A lone tryptophan, set in a strand beside a helix, marked the binding site on the FDX-ACB domain of the phenylalanine–tRNA ligase beta subunit from Mycoplasmoides gallisepticum. All structures and binding effects described here were predicted rather than measured.

Target: DHYQEVTRDITFQLKNEVDFNSFINVINSFNKLSKWEIISIFDATNQIDTNKTYQPTKYTVRCYLKQGDKTYTTKEINQIFDELIDLMKTKQILI

Starting nanobody: QVQLVESGGGLVQTGGSLRLSCAASGRTSSIVVMGWFRQAPGKEREFVSSIFWKFDKTFYANSVKGRFTISRDNAKNTVYLQMNSLKAEDTAVYYCAALGRIVPTGGPGDYYTYWGQGTQVTVSS

A model of the two together, with the target as the first chain:
């Protein structure tokens, strides 16, 4: 039962009206992950001025794949993360 | 470990204002998001507002937009919720919560790591 841990980093932007708590609920509903980690948050929004411009925040999270009773192939891993991205798109949270 | 202590609750008339505070102590470097939730009697706990600990990016539930403002003071490790134009339906226990960097999955419910004990807000006519 010894398996290597599989991780994949994803970078994405959330719609402005979507709070981060909504993202948490979506990613946690994806049952193939054991945990995830916030790696970086990049906010390119300019400083205060009279015509403040808001830029979408970029998030990078590290997703940890649940290990089962086998070692996944690269195709299987890619399919799993395609499913995650599709879930996020279906929930209409991504830009 | 992170400890969260709320203050500033009380009784206020409809249309009035209150300012809630949440002071964080302990290993606060692990905090990514601070937020407020509330729970009225007989109702499920609901999200109110949140703010990133290191950025001025904020989020609000639709029911409080335009009336509530979340802010932070990193020097004091404190988050504030300014509540204006209070209504009877804002009556609830308000909880401060913090989200850590690593989030386990596969369980039900709210994944905020740390919670305060709550402060009562009562809005009367």
């Amino acid at each position: 039962d010894h398996y290597q841990e599989v991780t994949r980093d994803i970078t994405f932007q959330l719609k402005n009206e979507v709070d981060f708590n909504s993202f948490i609920n979506v990613i946690n509903s994806f049952n193939k992950l054991s945990k995830w980690e916030i790696i970086s948050i990049f906010d390119a929004t300019n400083q205060i001025d009279t015509n403040k411009t808001y830029q979408p925040t970029k998030y990078t999270v590290r997703c940890y794949l649940k290990q089962g009773d086998k070692t996944y192939t690269t195709k299987e891993i890619n399919q799993i993360f395609d499913e995650l991205i599709d879930l996020m798109k279906t929930k209409q949270i991504l830009i | 470990q992170v400890q969260l202590v709320e203050s500033g609750g009380g009784l206020v008339q409809t249309g009035g204002s209150l300012r809630l505070s949440c002071a964080a102590s302990g290993r606060t470097s692990s905090i990514v998001v601070m937020g407020w939730f509330r729970q009225a009697p007989g109702k499920e706990r609901e999200f109110v507002s949140s703010i990133f600990w290191k950025f001025d990016k904020t989020f609000y539930a639709n029911s409080v937009k335009g009336r509530f403002t979340i802010s932070r003071d990193n020097a004091k490790n404190t988050v504030y919720l300014q509540m204006n134009s209070l209504k009877a339906e804002d009556t609830a226990v308000y909880y401060c919560a913090a989200l850590g960097r690593i989030v386990p999955t596969g369980g039900p419910g709210d994944y905020y790591t740390y919670w305060g004990q709550g402060t009562q807000v009562t809005v009367s006519s």

Numbering runs sequentially along each chain. The nanobody's CDR3 lay along the target strand, with Arg101, Val103 and Thr105 forming backbone hydrogen bonds to target Ile38, Trp36 and Ser34, respectively. In CDR2, Phe52 and Phe59 rested against Phe20 of the target helix.

## Round 1: F52S/R101S/P104E

This variant was predicted to bind more weakly than the starting design. Serines replaced the CDR2 ring covering target Phe20, Ile41 and Tyr59 and the CDR3 arginine beside target Glu37, while binder Pro104 had made only glancing contact. No reliable placement emerged, but lost hydrophobic cover and lost charge complementarity were both plausible costs.

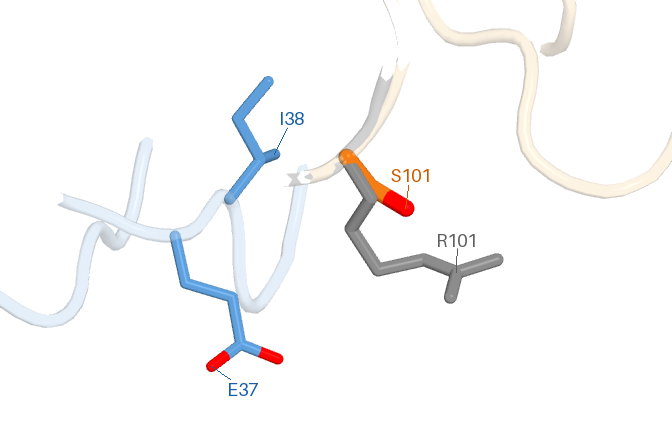
R101S overlaid on the earlier pose, with the old side chain gray, the new one orange and target Glu37 and Ile38 blue. Only one of the repeated predictions is pictured each time, with dashes for its possible hydrogen bonds; the description keeps to bonds found in a majority of the models.

## Round 2: F59W/Y112R

The modelled interface deteriorated sharply from the start. In CDR2, Phe59 had lain against target Val18, Asp19 and Phe20, while CDR3's Tyr112 grazed target Asn21. The larger indole or the new charge may have fitted poorly, though the pose was too uncertain to tell.

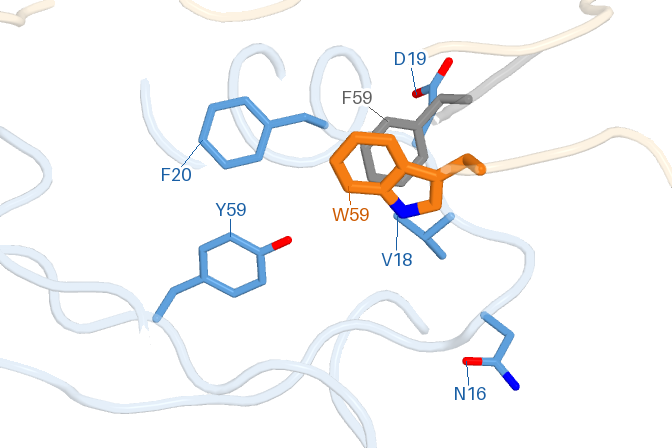
F59W near target Val18, Asp19 and Phe20.

## Round 3: P104K/T105Y/T113Y

Predicted binding was far weaker than for the starting design. Binder Thr105 had nestled against target Asn28, Ser34 and Lys35, whereas Pro104 was peripheral and Thr113 had no stable partner. Tyrosine may have been too bulky for that niche, and losing proline may have loosened CDR3, but no dependable pose was available to check either idea.

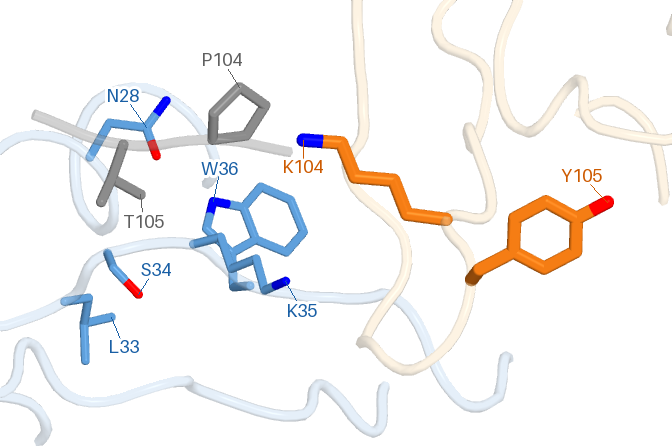
P104K/T105Y overlaid on the earlier pose, near target Asn28, Ser34 and Lys35.

## Round 4: V103Y/T105P

This pair was predicted to bind much more weakly than the start. Both original CDR3 residues had bonded to the target backbone, at Trp36 and Ser34. Proline lacks an amide hydrogen and constrains the chain, so it could have disrupted that pairing. The variant's placement was unresolved, and the bulky tyrosine may also have contributed.

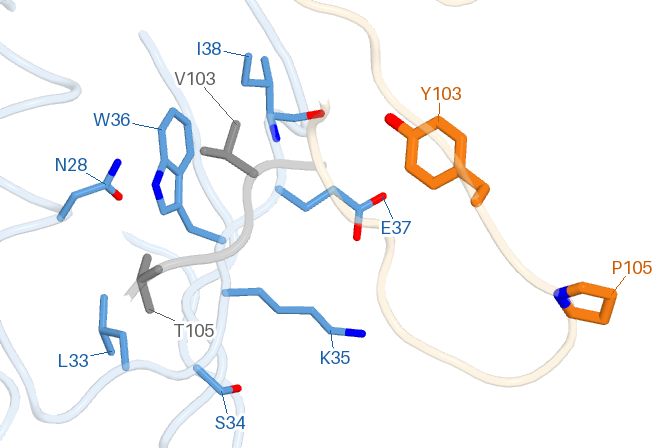
V103Y/T105P overlaid on the earlier pose, along target Leu33 to Ile38.

## Round 5: I102V/T105V

The modelled interface improved, and this variant became the running best. Binder Val102 touched target Glu37 as isoleucine had. Binder Val105 gave up threonine's hydroxyl bonds to the backbone of target Leu33 and Ser34, but kept the main-chain bond to Ser34 and added packing against Leu33. The niche apparently accepted a nonpolar group of similar shape, although neither mutation was tested alone.

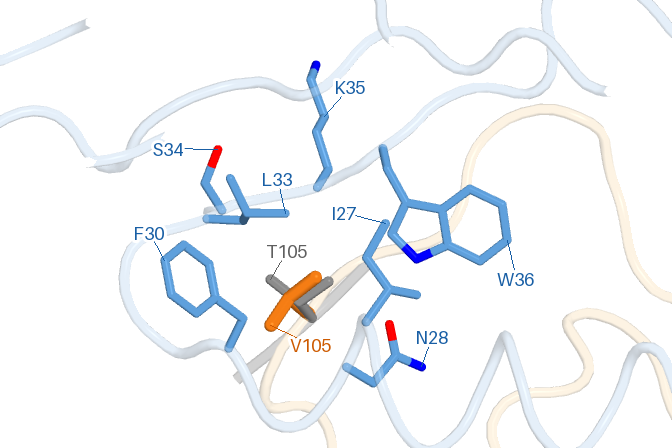
T105V among target Asn28, Leu33, Ser34 and Lys35.

## Round 6: V32I/V105H

Against the new running best, predicted binding was much weaker. In CDR1, Ile32 still met target Ile38. Binder His105 kept the bond to target Ser34 and gained one to the backbone of Asn28, but no longer leaned on Lys35. Burying a larger, polar ring may have been costly, though these modest contact changes did not explain so large a loss.

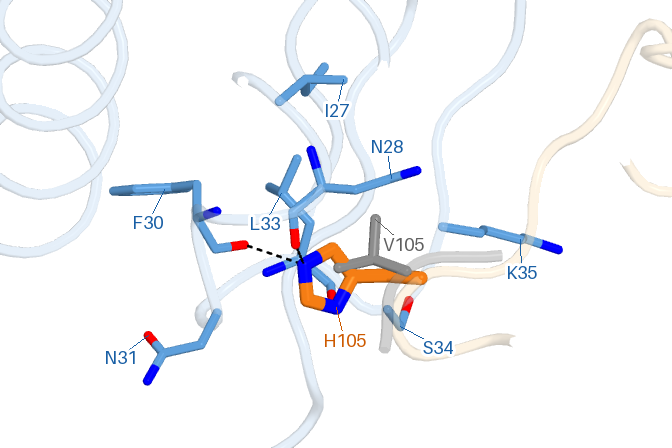
V105H beside target Asn28, Leu33 and Ser34.

## Round 7: F52V/V103A

The variant was predicted to bind more weakly than the running best. Binder Val52 reached target Phe20 and Ile41 but lost Tyr59, and binder Ala103 lost both its packing and its backbone bond with target Trp36. The nanobody shifted, gaining contacts through its Val32 and Phe55 but breaking the bond from Arg101 to target Ile38. The larger side chains may have helped hold the backbone pairing in place.

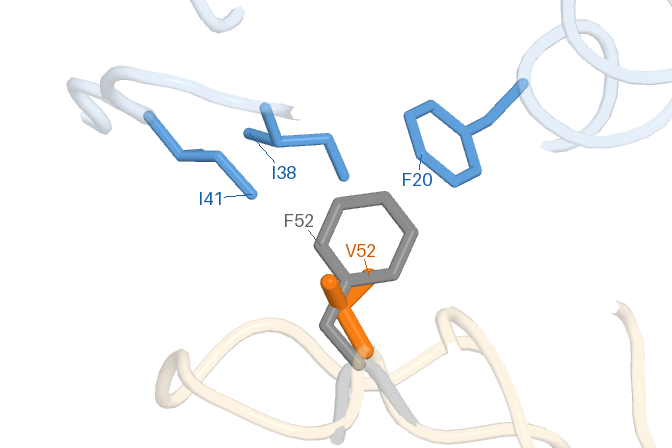
F52V near target Phe20, Ile38 and Ile41, with the old binder overlaid on the new pose.

## Round 8: K57W/V105N/Y111Q

These mutations made the modelled interface deteriorate greatly. In CDR3, Val105 had filled the niche by target Leu33, and Tyr111 had covered target Ile24 and Asn28, while CDR2's Lys57 sat at the rim. Polar amides may have been poor substitutes for those CDR3 packing surfaces, but the new contacts could not be assigned reliably.

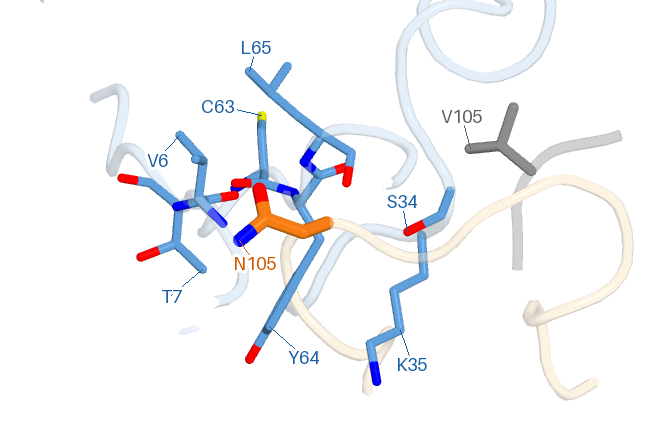
V105N overlaid on the earlier pose, with target Ser34, Lys35 and Tyr64 among the residues drawn.

## Round 9: F55V/G100D/T113A

This combination was predicted to bind more tightly and became the running best. In CDR2, Val55 retained phenylalanine's contacts with target Ile41 and Asp43, suggesting that a ring was unnecessary there. Binder Gly100 had skimmed target Ile38, but neither Asp100 nor Ala113 engaged the target consistently. The contacts left the gain unexplained.

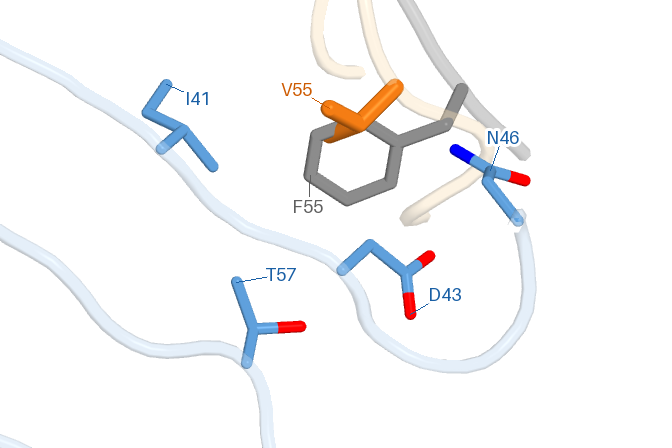
F55V beside target Ile41 and Asp43.

## Round 10: V32I/L99P

Predicted binding fell far below that of the running best. Binder Val32 had touched target Ile38, and binder Leu99 had touched target Ile24. Both hydrophobic contacts disappeared as the nanobody adopted a different pose. Proline may have distorted the base of CDR3, although V32I, shared with round 6, could not be cleared of blame.

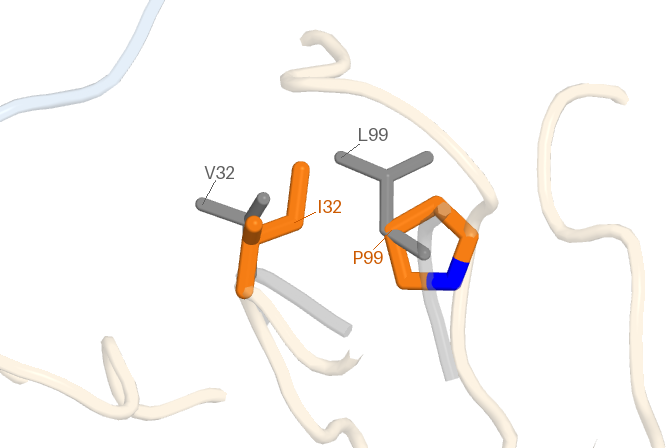
V32I/L99P with the old binder overlaid on the new pose and no target residue near enough to draw.

## Round 11: V102F/Y112N

The modelled interface deteriorated markedly. In the running best, Val102 lay against target Lys35 and Glu37, and Tyr112 both touched and hydrogen-bonded to target Asn21. Phenylalanine might have crowded the strand, and asparagine might have fallen short of the helix. Without a trustworthy pose, both remained conjecture.

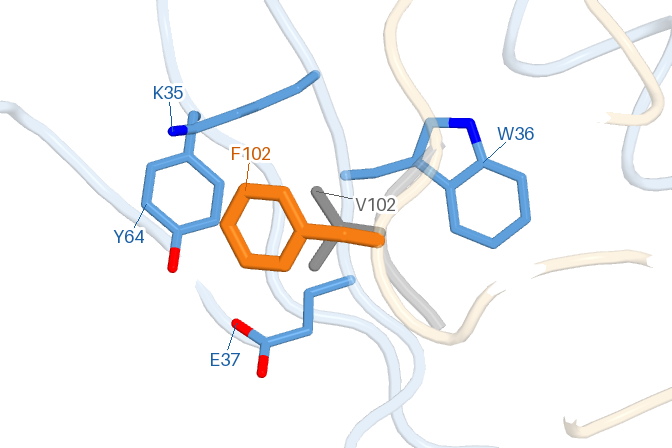
V102F near target Lys35, Trp36 and Glu37.

## Round 12: F52Q/P104L

This pair was predicted to bind more weakly than the running best. Binder Gln52 kept contact with target Ile41 and Tyr59 and added a hydrogen bond to the latter, but lost Phe20. Binder Leu104 settled against target Lys35, which proline had only brushed. The new contacts apparently did not repay the loss of the aromatic ring, proline's rigidity, or both.

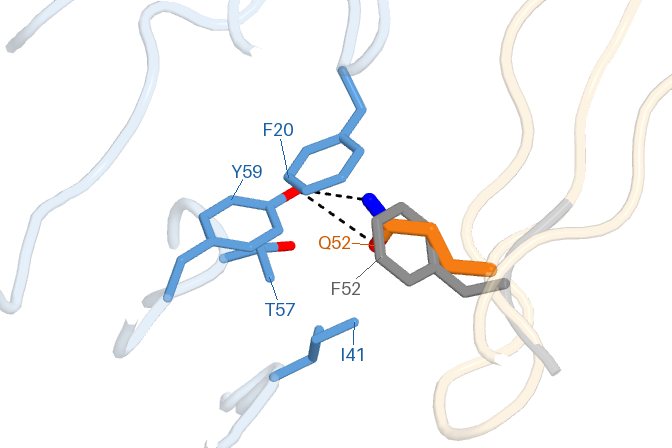
F52Q among target Phe20, Ile41 and Tyr59.

## Round 13: K57L/Y112H

Much weaker binding was predicted for this variant. Binder Lys57 had only skirted target Tyr54, Thr57 and Tyr59, whereas binder Tyr112 had bonded to target Asn21. The complex could not be placed with confidence. As in round 11, shortening residue 112 was a possible cause, but was not isolated.

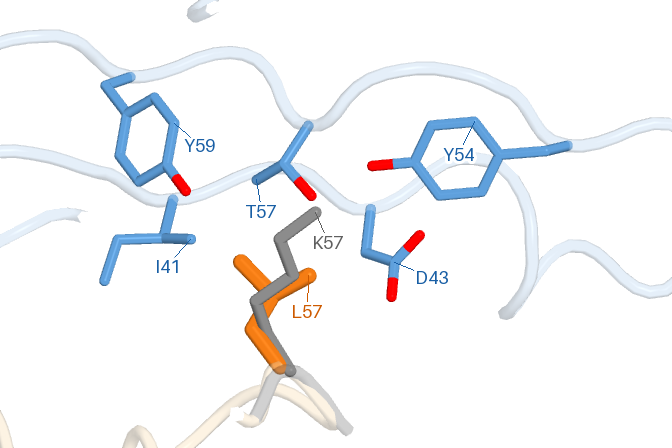
K57L overlaid on the earlier pose, near target Tyr54, Thr57 and Tyr59.

## Round 14: V33L/K54S

The modelled interface improved, and both mutations joined the running best. In CDR1, the longer Leu33 extended a light contact with target Phe20 to Asn21 and Ile24. In CDR2, Ser54 grazed target Ile41, where lysine had lacked a stable partner. Farther away, framework Lys65 gained a salt bridge to target Glu17. A subtly better seating was plausible, with neither mutation separately credited.

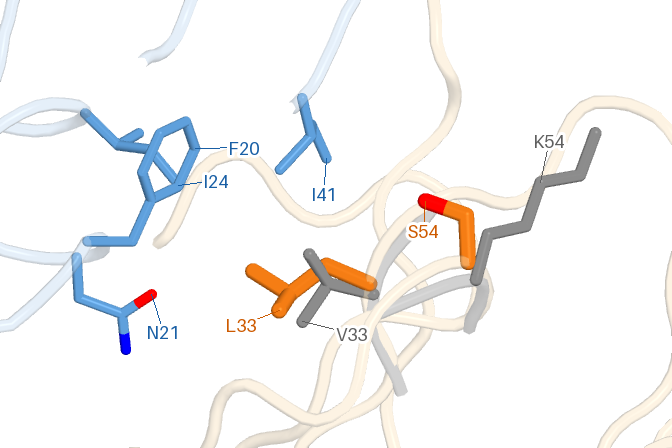
V33L/K54S with target Phe20, Asn21, Ile24 and Ile41.

## Round 15: V55I/V103Q/Y111Q

The design was predicted to bind more weakly than the running best. Binder Ile55 and Gln103 preserved their predecessors' contacts, including the backbone bond to target Trp36. Binder Gln111 exchanged tyrosine's packing on target Ile24, Asn25 and Asn28 for hydrogen bonds to Asn21 and Asn25. This suggested that the helix favored a broad ring over exposed polar bonds, which must compete with water.

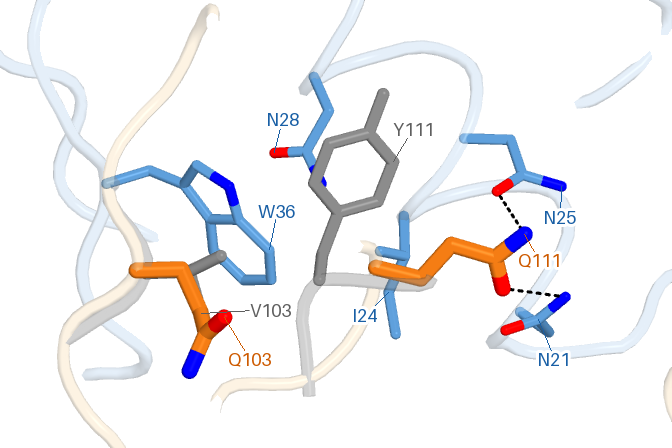
V103Q/Y111Q with target Asn21, Ile24, Asn25 and Trp36.

## Round 16: D56S/L99Y/D110G

The modelled interface deteriorated steeply relative to the running best. Binder Ser56 stayed marginal at target Asp43, and binder position 110 still had no lasting contact. Binder Tyr99 met target Ile24 as leucine had, but Tyr112 lost its hydrogen bond to target Asn21. The extra bulk or glycine's flexibility may have unsettled CDR3.

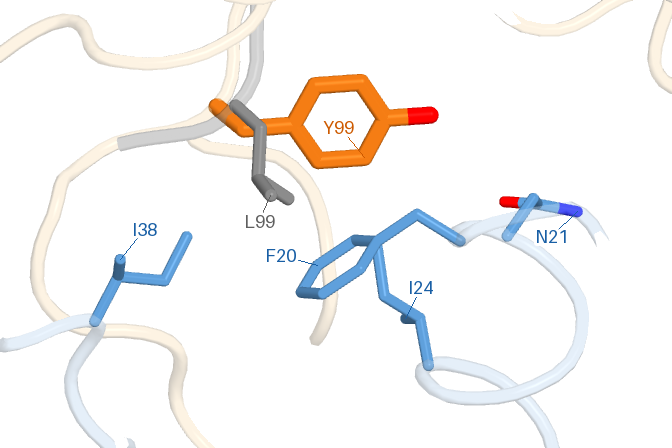
L99Y near target Phe20, Asn21, Ile24 and Ile38.

## The resulting design

The overall best came from round 14. It carried V33L/K54S/F55V/G100D/I102V/T105V/T113A and was predicted to bind far more tightly than the start, with a confidently modelled interface.

Final nanobody: QVQLVESGGGLVQTGGSLRLSCAASGRTSSIVLMGWFRQAPGKEREFVSSIFWSVDKTFYANSVKGRFTISRDNAKNTVYLQMNSLKAEDTAVYYCAALDRVVPVGGPGDYYAYWGQGTQVTVSS

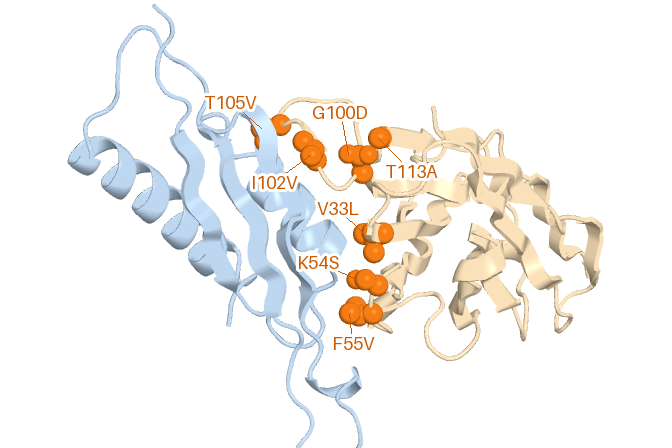
The final complex, with the target pale blue, the binder pale orange and side chains that differ from the start as orange spheres.

## What the target wanted

The predictions favored a CDR3 paired with the target strand through the backbones of binder positions 101, 103 and 105. Arginine suited 101, forming a salt bridge with target Glu37 in the final model, and compact, strand-friendly valines suited 102, 103 and 105. Against the target helix, the favored binder residues were Leu99 on Ile24, Tyr111 across Ile24, Asn25 and Asn28, and Tyr112 bonded to Asn21.

Outside CDR3, the best model kept binder Phe52 and Phe59 around target Phe20, with valines at binder 32 and 55 meeting target Ile38 and Ile41. Framework Phe47 rested on target Asp19 and Asn21, and Lys65 paired with target Glu17.

Because mutations always came in groups, the warnings remained inferences. The predictions disfavored rings or an amide at binder 105, proline or tyrosine at 99, isoleucine at 32, tryptophan at 59, and replacing the aromatic residues at 52, 111 or 112. Variants that traded packing for new hydrogen bonds were repeatedly predicted to bind more weakly.